A minibinder against a Chloroflexota macro domain protein

The target was a macro domain-containing protein from a Chloroflexota bacterium, and the binder had 93 residues. Every structure and effect on binding here came from computational prediction, and none was measured.

Target sequence: MTLPIDIEIWQGEIAELEVDAVIIPANESLFMTAPVAAAVKRRAGDEVETQAVAQGPVQAGSAVVTGGGRLAAPYVIHAVGVGHDLQRDAARLRRAVDAALDAVDHLSLRRIAVGPIGVERGVFTPSEAAEILLERIIGRAEGGSATPESVVVAVTHSEELAEYLAALEALVTRAAALPLDESA

Starting design: SLRIRFSIPDNFDDSDDSFFDDMFRYALRILEPAAKSGKNVFVEFRNPGGDSLEFFNRGGRRYFRRSPGDDDDDFEEFDDDFEDFDDDFRRRR

Folding the sequences together gives this model.
Amino acid sequence: MTLPIDIEIWQGEIAELEVDAVIIPANESLFMTAPVAAAVKRRAGDEVETQAVAQGPVQAGSAVVTGGGRLAAPYVIHAVGVGHDLQRDAARLRRAVDAALDAVDHLSLRRIAVGPIGVERGVFTPSEAAEILLERIIGRAEGGSATPESVVVAVTHSEELAEYLAALEALVTRAAALPLDESA
Amino acid sequence: SLRIRFSIPDNFDDSDDSFFDDMFRYALRILEPAAKSGKNVFVEFRNPGGDSLEFFNRGGRRYFRRSPGDDDDDFEEFDDDFEDFDDDFRRRR
């Protein structure tokens, strides 16, 4: 319960952030065509997409790492939470988030930014996707993961701030209903 | 402990106090169950102008502070009753 992690919910362009990596939504072919990925490609340059596509196609539930091109962030992590089948599969979305966070651990990255994973084509609602993202970030930190130390969740619209507040409330409420000393 | 900060864009309508009221209410909904479970949570809402609302719990008690314009170390304790803090919050903005 005392593991430090700093989470910021920030409205703005993820591609502007000076972080160790940006985690963005990706599709199974890894072409950077969705709004968040396209914005990152415009700032970073086509090389990031070329590197991503060369590692694909991949299955949903996975993540791919590339360089950051012209971004301040040296890495881009492409999280594939939704497949071309457009199926709502929370376990697969969770696996994609975990795969991205595994890459963060493998590279020992301290500060990361994360875009909305899973809301592509409306497959998950923003609050569903927010809850899964926060649950994995917080759960892994409580489970002893040393990285990341700082996470910026980048949102586009102010309504998304309310979705992250609701997701956090839900997570804290569920944790209050569980035994505090479960692992002892 | 968990530290969460919500950063508000600089082009948000500063003349609409209802947004700050919503953020205050949302933070209280997080802190209430956290305080009852003994979890330490810190929540901050900050605008680009440097104004912030800070909320946290410690020892099962809940506190808040506004910046700038308040003494830096003067956190105010509050309970589950939103009415007290909503009225005070509006007057001090």

The binder's first strand lay alongside the target strand running from D6 to Q11, with backbone hydrogen bonds to target I7 and I9. Its first helix rested on the target's helical stretch from S158 to A176, where binder Y26, I30 and P33 met target L165, L168 and V172. Each variant was made from the template, meaning the best design so far, and compared with it.

R5H changed a first-strand arginine that formed a salt bridge with target E8 and backbone hydrogen bonds with target I7 and I9. The predicted effect on binding was negative, and the variant could not be placed reliably. Histidine is shorter and mostly uncharged, so it probably could not maintain the salt bridge.

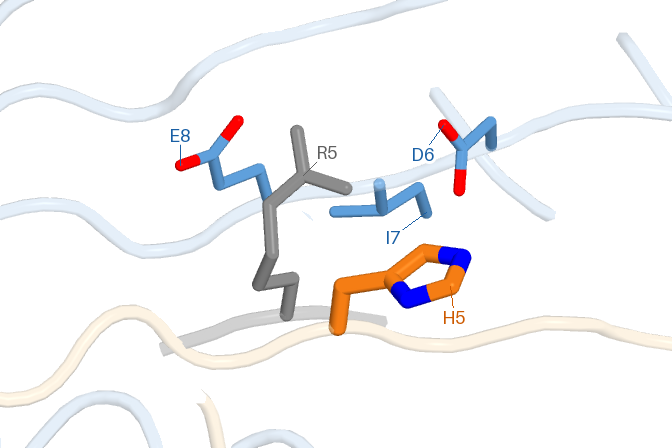
R5H near target D6, I7 and E8, with the old side chain gray, the new one orange and target residues blue. Throughout, dashed lines are the polar contacts of just the one model drawn; the text counts only contacts that most of the models share.

I4P replaced the neighboring isoleucine, which rested against target L168. The variant fell far below the template in predicted binding, with no dependable placement. Proline lacks a backbone NH and fits poorly in a strand, so it likely distorted the pairing edge while also removing hydrophobic bulk.

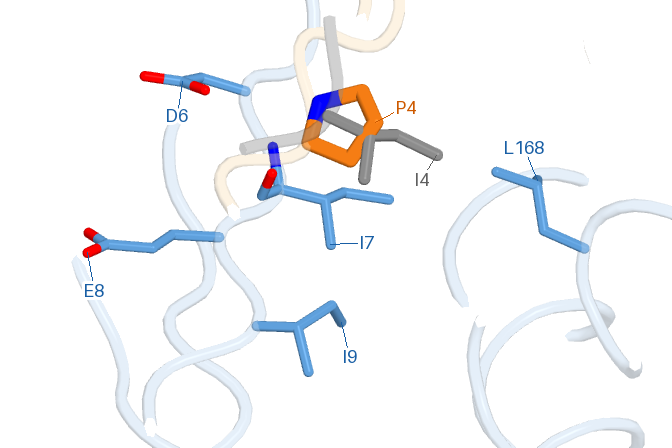
I4P laid onto the template's pose, with target D6, I7, E8, I9 and L168.

S7L altered a first-strand serine that hydrogen-bonded to target E8, paired with the backbone of target I9 and touched target W10. Its modelled binding was inferior to the template's, and its position on the target was uncertain. Leucine cannot replace the hydroxyl's hydrogen bond and may have crowded the site.

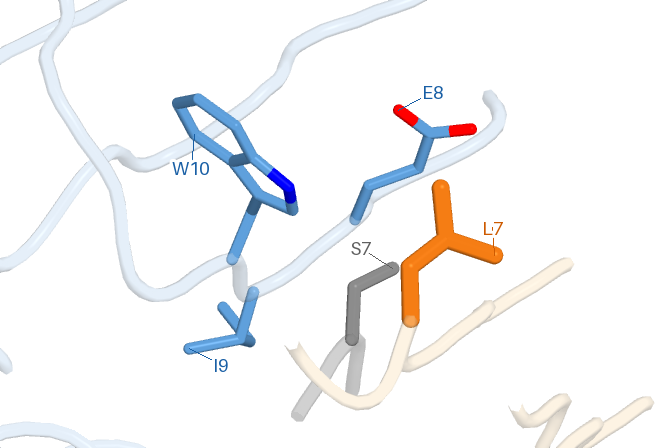
S7L beside target E8, I9 and W10.

F6H swapped the first-strand phenylalanine lying against target I9 and L165. Predicted binding went down, and no trustworthy arrangement emerged. A smaller, polar ring was presumably a poor match for these hydrophobic side chains where the target's strand and helix meet.

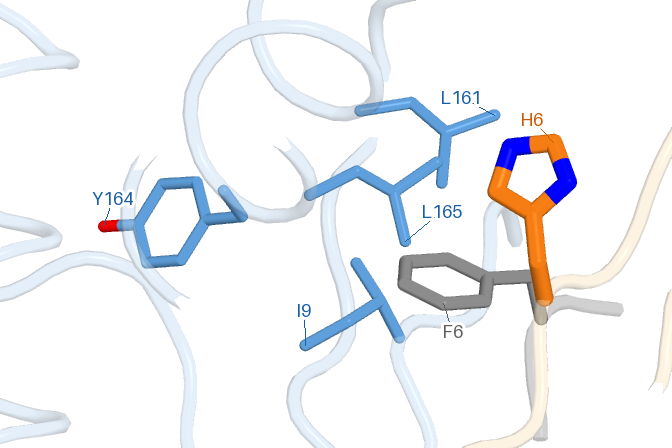
F6H among target I9, L161, Y164 and L165.

L2M changed the leucine at the start of the first strand, which touched target I138. Computed binding was essentially unchanged. Methionine reached the same residue, suggesting that one flexible hydrophobic side chain could stand in for another here.

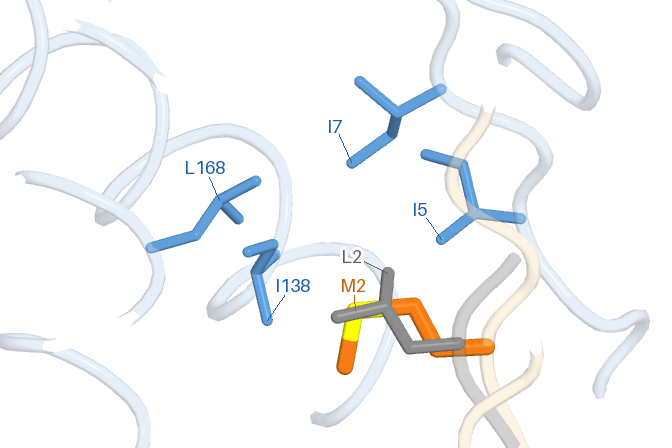
L2M with target I5, I7, I138 and L168.

I8W replaced an isoleucine at the far end of that strand, which had no consistent contact with the target. The swap greatly improved predicted binding, and the variant became the template. Tryptophan reached target L161, while on the binder's helix A34 gained contact with target V172 and S37 with target A175. The large ring may have filled spare room beside the target helix and helped the whole binder settle.

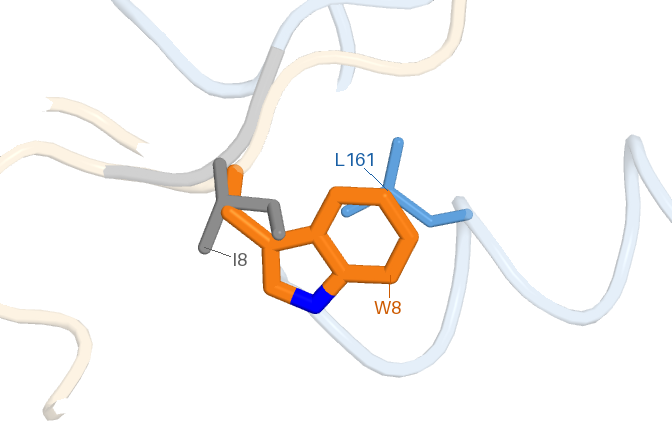
I8W next to target L161.

I4V shortened the isoleucine that, in this template, touched target I7, I9 and L168. The expected effect on binding was negative. Valine kept only L168, and the recently gained contacts of binder A34 and S37 disappeared, although binder I30 picked up target E169. Since valine suits strands well, the likely problem was reach: isoleucine's extra carbon helped span the target's strand and helix.

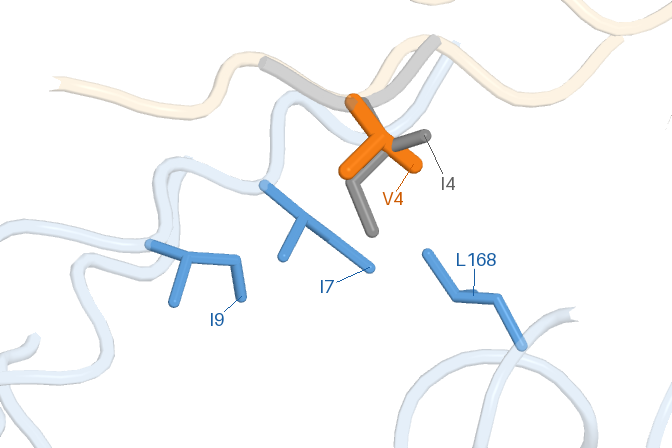
I4V with target I7, I9 and L168.

Y26R changed a tyrosine on the first helix that leaned on target L165. The variant outperformed the template in the prediction and took its place, carrying I8W along. Arginine kept L165, added target A166 and formed a salt bridge with target E169. Its long aliphatic stem probably preserved the packing while its charged tip reached the acid. Among other shifts, binder R5 gained a salt bridge with target D6 and binder S7 a backbone bond with target Q11, while binder R3 lost its backbone bond with target I7.

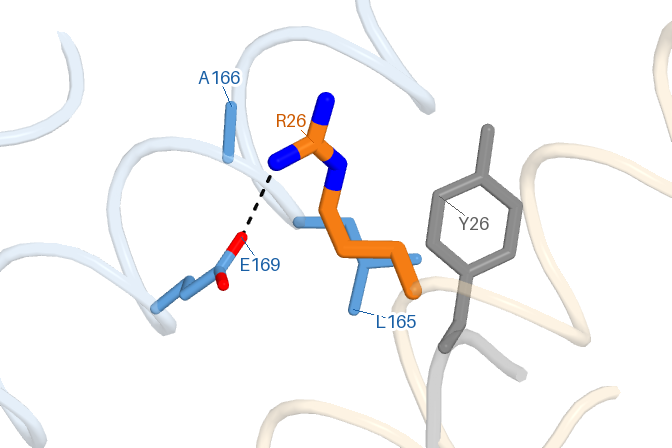
Y26R beside target L165, A166 and E169.

F19T replaced a first-helix phenylalanine that covered target S158 and A162. Modelled binding was far inferior to the template's, and the binder had no reliable placement. Threonine is small, polar and less comfortable in helices, so it may have both left a gap and loosened the binder's helix.

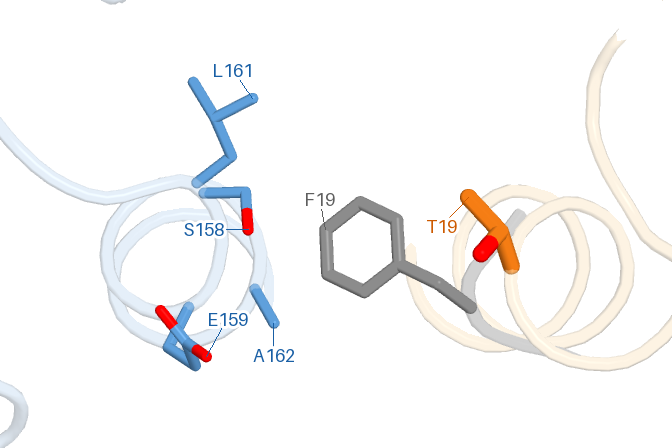
F19T laid onto the template's pose, with target S158, E159, L161 and A162.

F12Q changed a phenylalanine in the loop after the first strand, where it touched target Q11 and S158. Predicted binding went down. Glutamine made a hydrogen bond to S158, but the ring's packing was gone. Binder R5 and S7 also lost their bonds to target D6 and Q11, though binder R3 regained its pairing. An exposed hydrogen bond was apparently a poor trade for an aromatic surface.

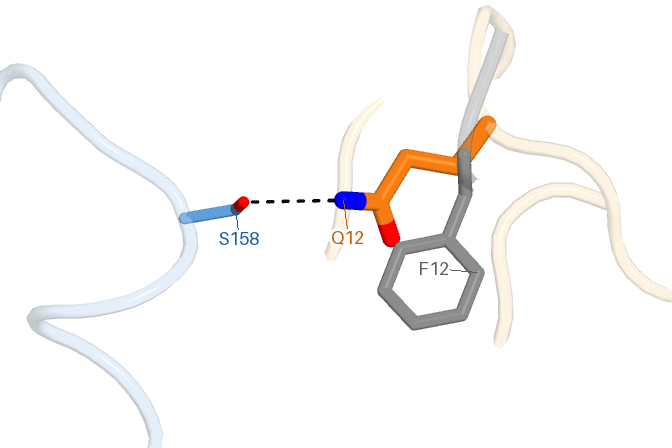
F12Q near target S158, with the template laid onto the variant's pose.

F45A cut back a phenylalanine on the second strand that reached target L165. Computed binding was much weaker, and the model could not position the variant with confidence. Besides removing that contact, losing the ring may have opened a cavity in the binder's own core.

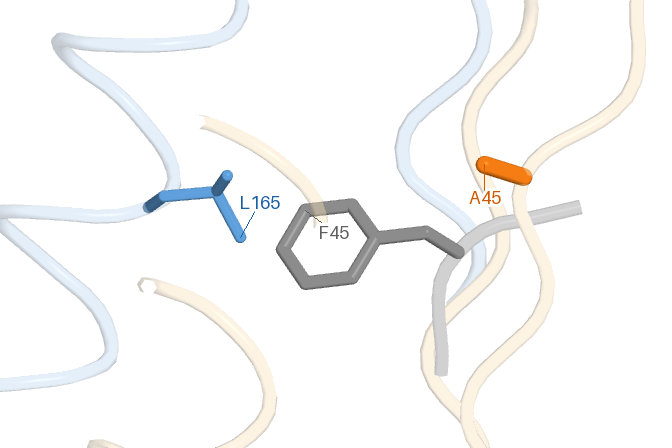
F45A with target L165.

P9A replaced the loop proline just past the first strand, which rested against target Q11. The swap improved predicted binding and joined I8W and Y26R in the template. Alanine formed a backbone hydrogen bond with Q11. Unlike proline, it has an NH to donate, which plausibly let the strand pairing run further.

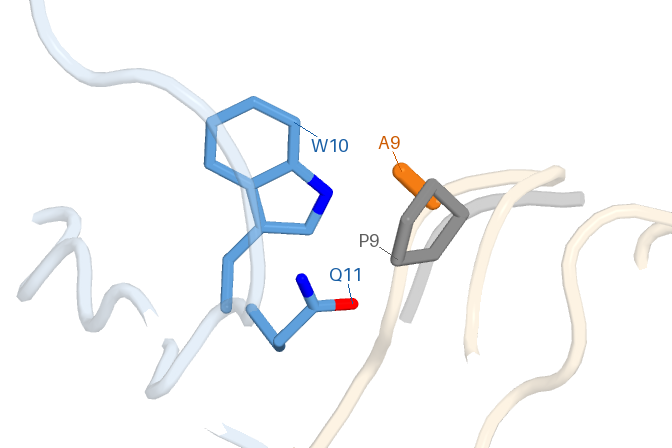
P9A beside target W10 and Q11.

A35I enlarged a first-helix alanine that made no lasting contact with the target. The predicted effect on binding was strongly negative. Isoleucine did not engage the target either. Binder W8 gained contacts with target Q11 and S158, but binder L2, I4 and F6 lost target I138, I7 and Y164, respectively. The bulky, branched side chain may have disturbed the binder's own packing, although the contacts did not establish a cause.

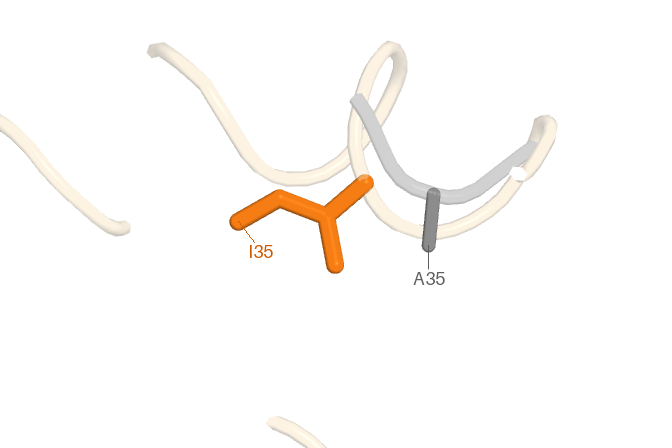
A35I with the template laid onto the variant's pose and no target residue close enough to draw.

D13E lengthened a loop aspartate that only grazed target S158. The variant roughly matched the template in predicted binding. Glutamate made no persistent contact. Nearby, binder A9 met target W10 and binder D10 hydrogen-bonded to target Q11, while binder F12 lost target Q11 and L161. Keeping the charge at a peripheral position seemed to matter little.

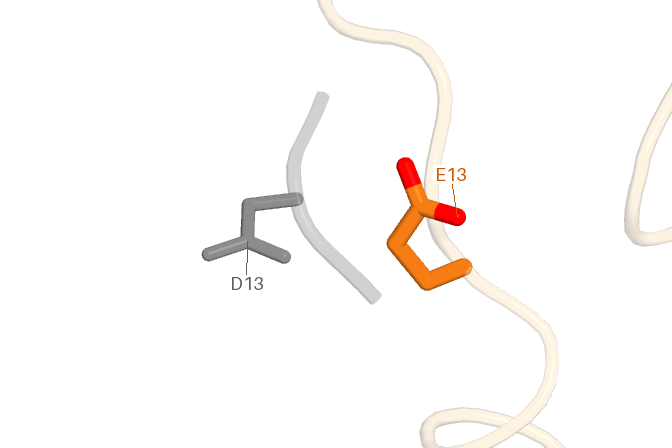
D13E with the template laid onto the variant's pose and no target residue in range.

F64L changed a fourth-strand phenylalanine with no regular target contact. Modelled binding was about indistinguishable from the template's. Leucine also stayed clear of the target. The same loop contacts shifted as with D13E, which suggested that the loop had alternative arrangements largely independent of either swap.

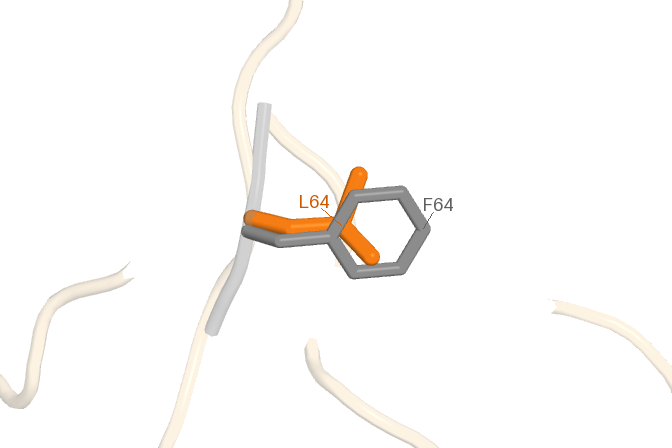
F64L, with no target residue near enough to show.

S37I replaced a serine at the end of the first helix that touched target A176. Predicted binding stayed about where it was. Isoleucine contacted both target A175 and A176, while the loop shifted as before and binder F19 lost target S158. Extra hydrophobic contact at this rim evidently brought no net benefit.

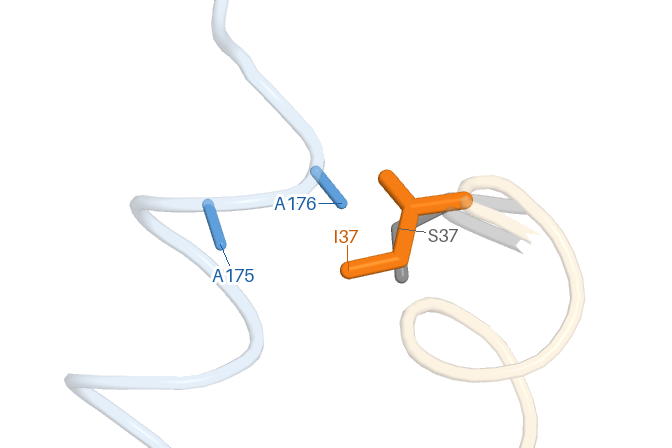
S37I against target A175 and A176.

L2V shortened the first-strand leucine that touched target I138. Computed binding showed no real change. Valine lost I138 and only brushed target L3, and binder F12 again lost target Q11 and L161. Together with L2M, this suggested that the I138 contact was dispensable.

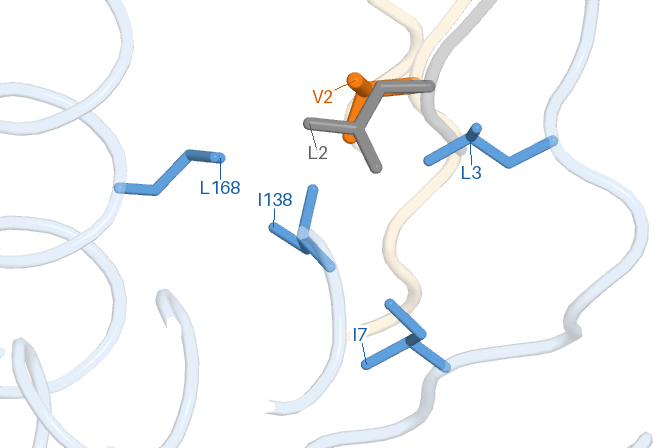
L2V with target L3, I7, I138 and L168.

S1P changed the binder's N-terminal serine, which made backbone hydrogen bonds with target M1 and L3 and touched target T2. The swap had no appreciable effect on predicted binding. Proline kept the L3 bond and lay against M1 and T2, with similar shifts around the loop once more. A chain end probably accommodated its ring more easily than the middle of a strand could.

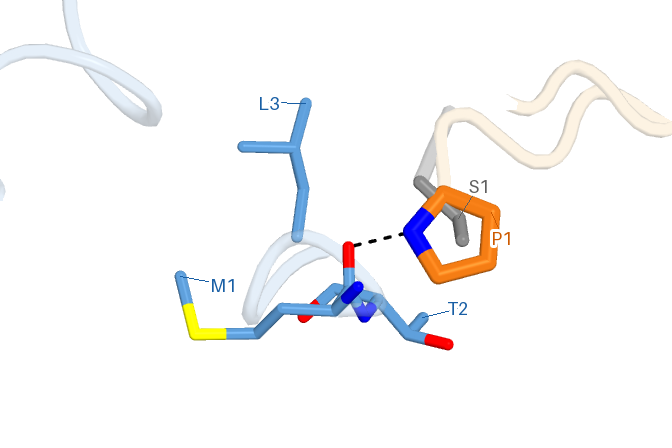
S1P beside target M1, T2 and L3.

The best design overall was I8W/Y26R/P9A, with a confidently modelled interface and far better predicted binding than the start.

Final design: SLRIRFSWADNFDDSDDSFFDDMFRRALRILEPAAKSGKNVFVEFRNPGGDSLEFFNRGGRRYFRRSPGDDDDDFEEFDDDFEDFDDDFRRRR

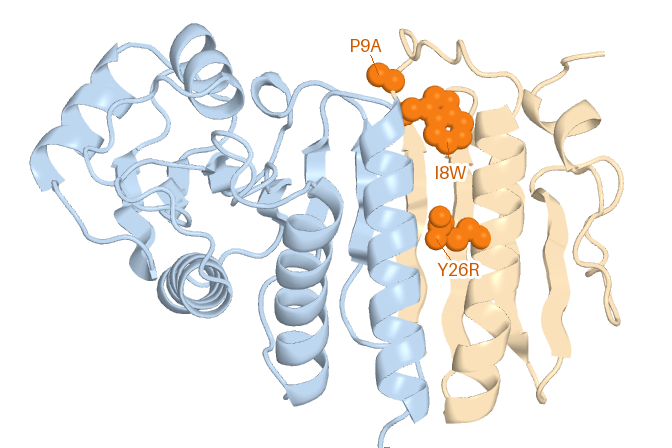
The final complex, with the target pale blue, the binder pale orange and the side chains that differ from the start as orange spheres.

The predictions favored a binder that pairs with the target's strand through Q11 and covers the adjacent helix. Along the binder's strand, they preferred arginine at 5 and serine at 7 facing target E8, and alanine at 9 with its backbone free to bond to target Q11. Hydrophobic bulk mattered between the target's strand and helix: isoleucine at 4 for target I7 and L168, and phenylalanine at 6 for target I9, L161, Y164 and L165. Tryptophan at 8 gave the largest predicted gain, though its L161 contact was not a steady feature of the final model, so its role may be partly structural.

Against the target helix, the models favored phenylalanines at binder positions 12 and 19 near target S158, and arginine at 26 to lie over target L165 and pair with target E169. They also preferred phenylalanine at 45 and a small residue at 35, possibly for the binder's own fold. Binder positions 1, 2, 13, 37 and 64 tolerated the swaps tried without gaining from them. The predictions argued against proline within the pairing segment, smaller or polar replacements for the hydrophobic anchors, loss of the polar partners for target E8, and added bulk at binder position 35.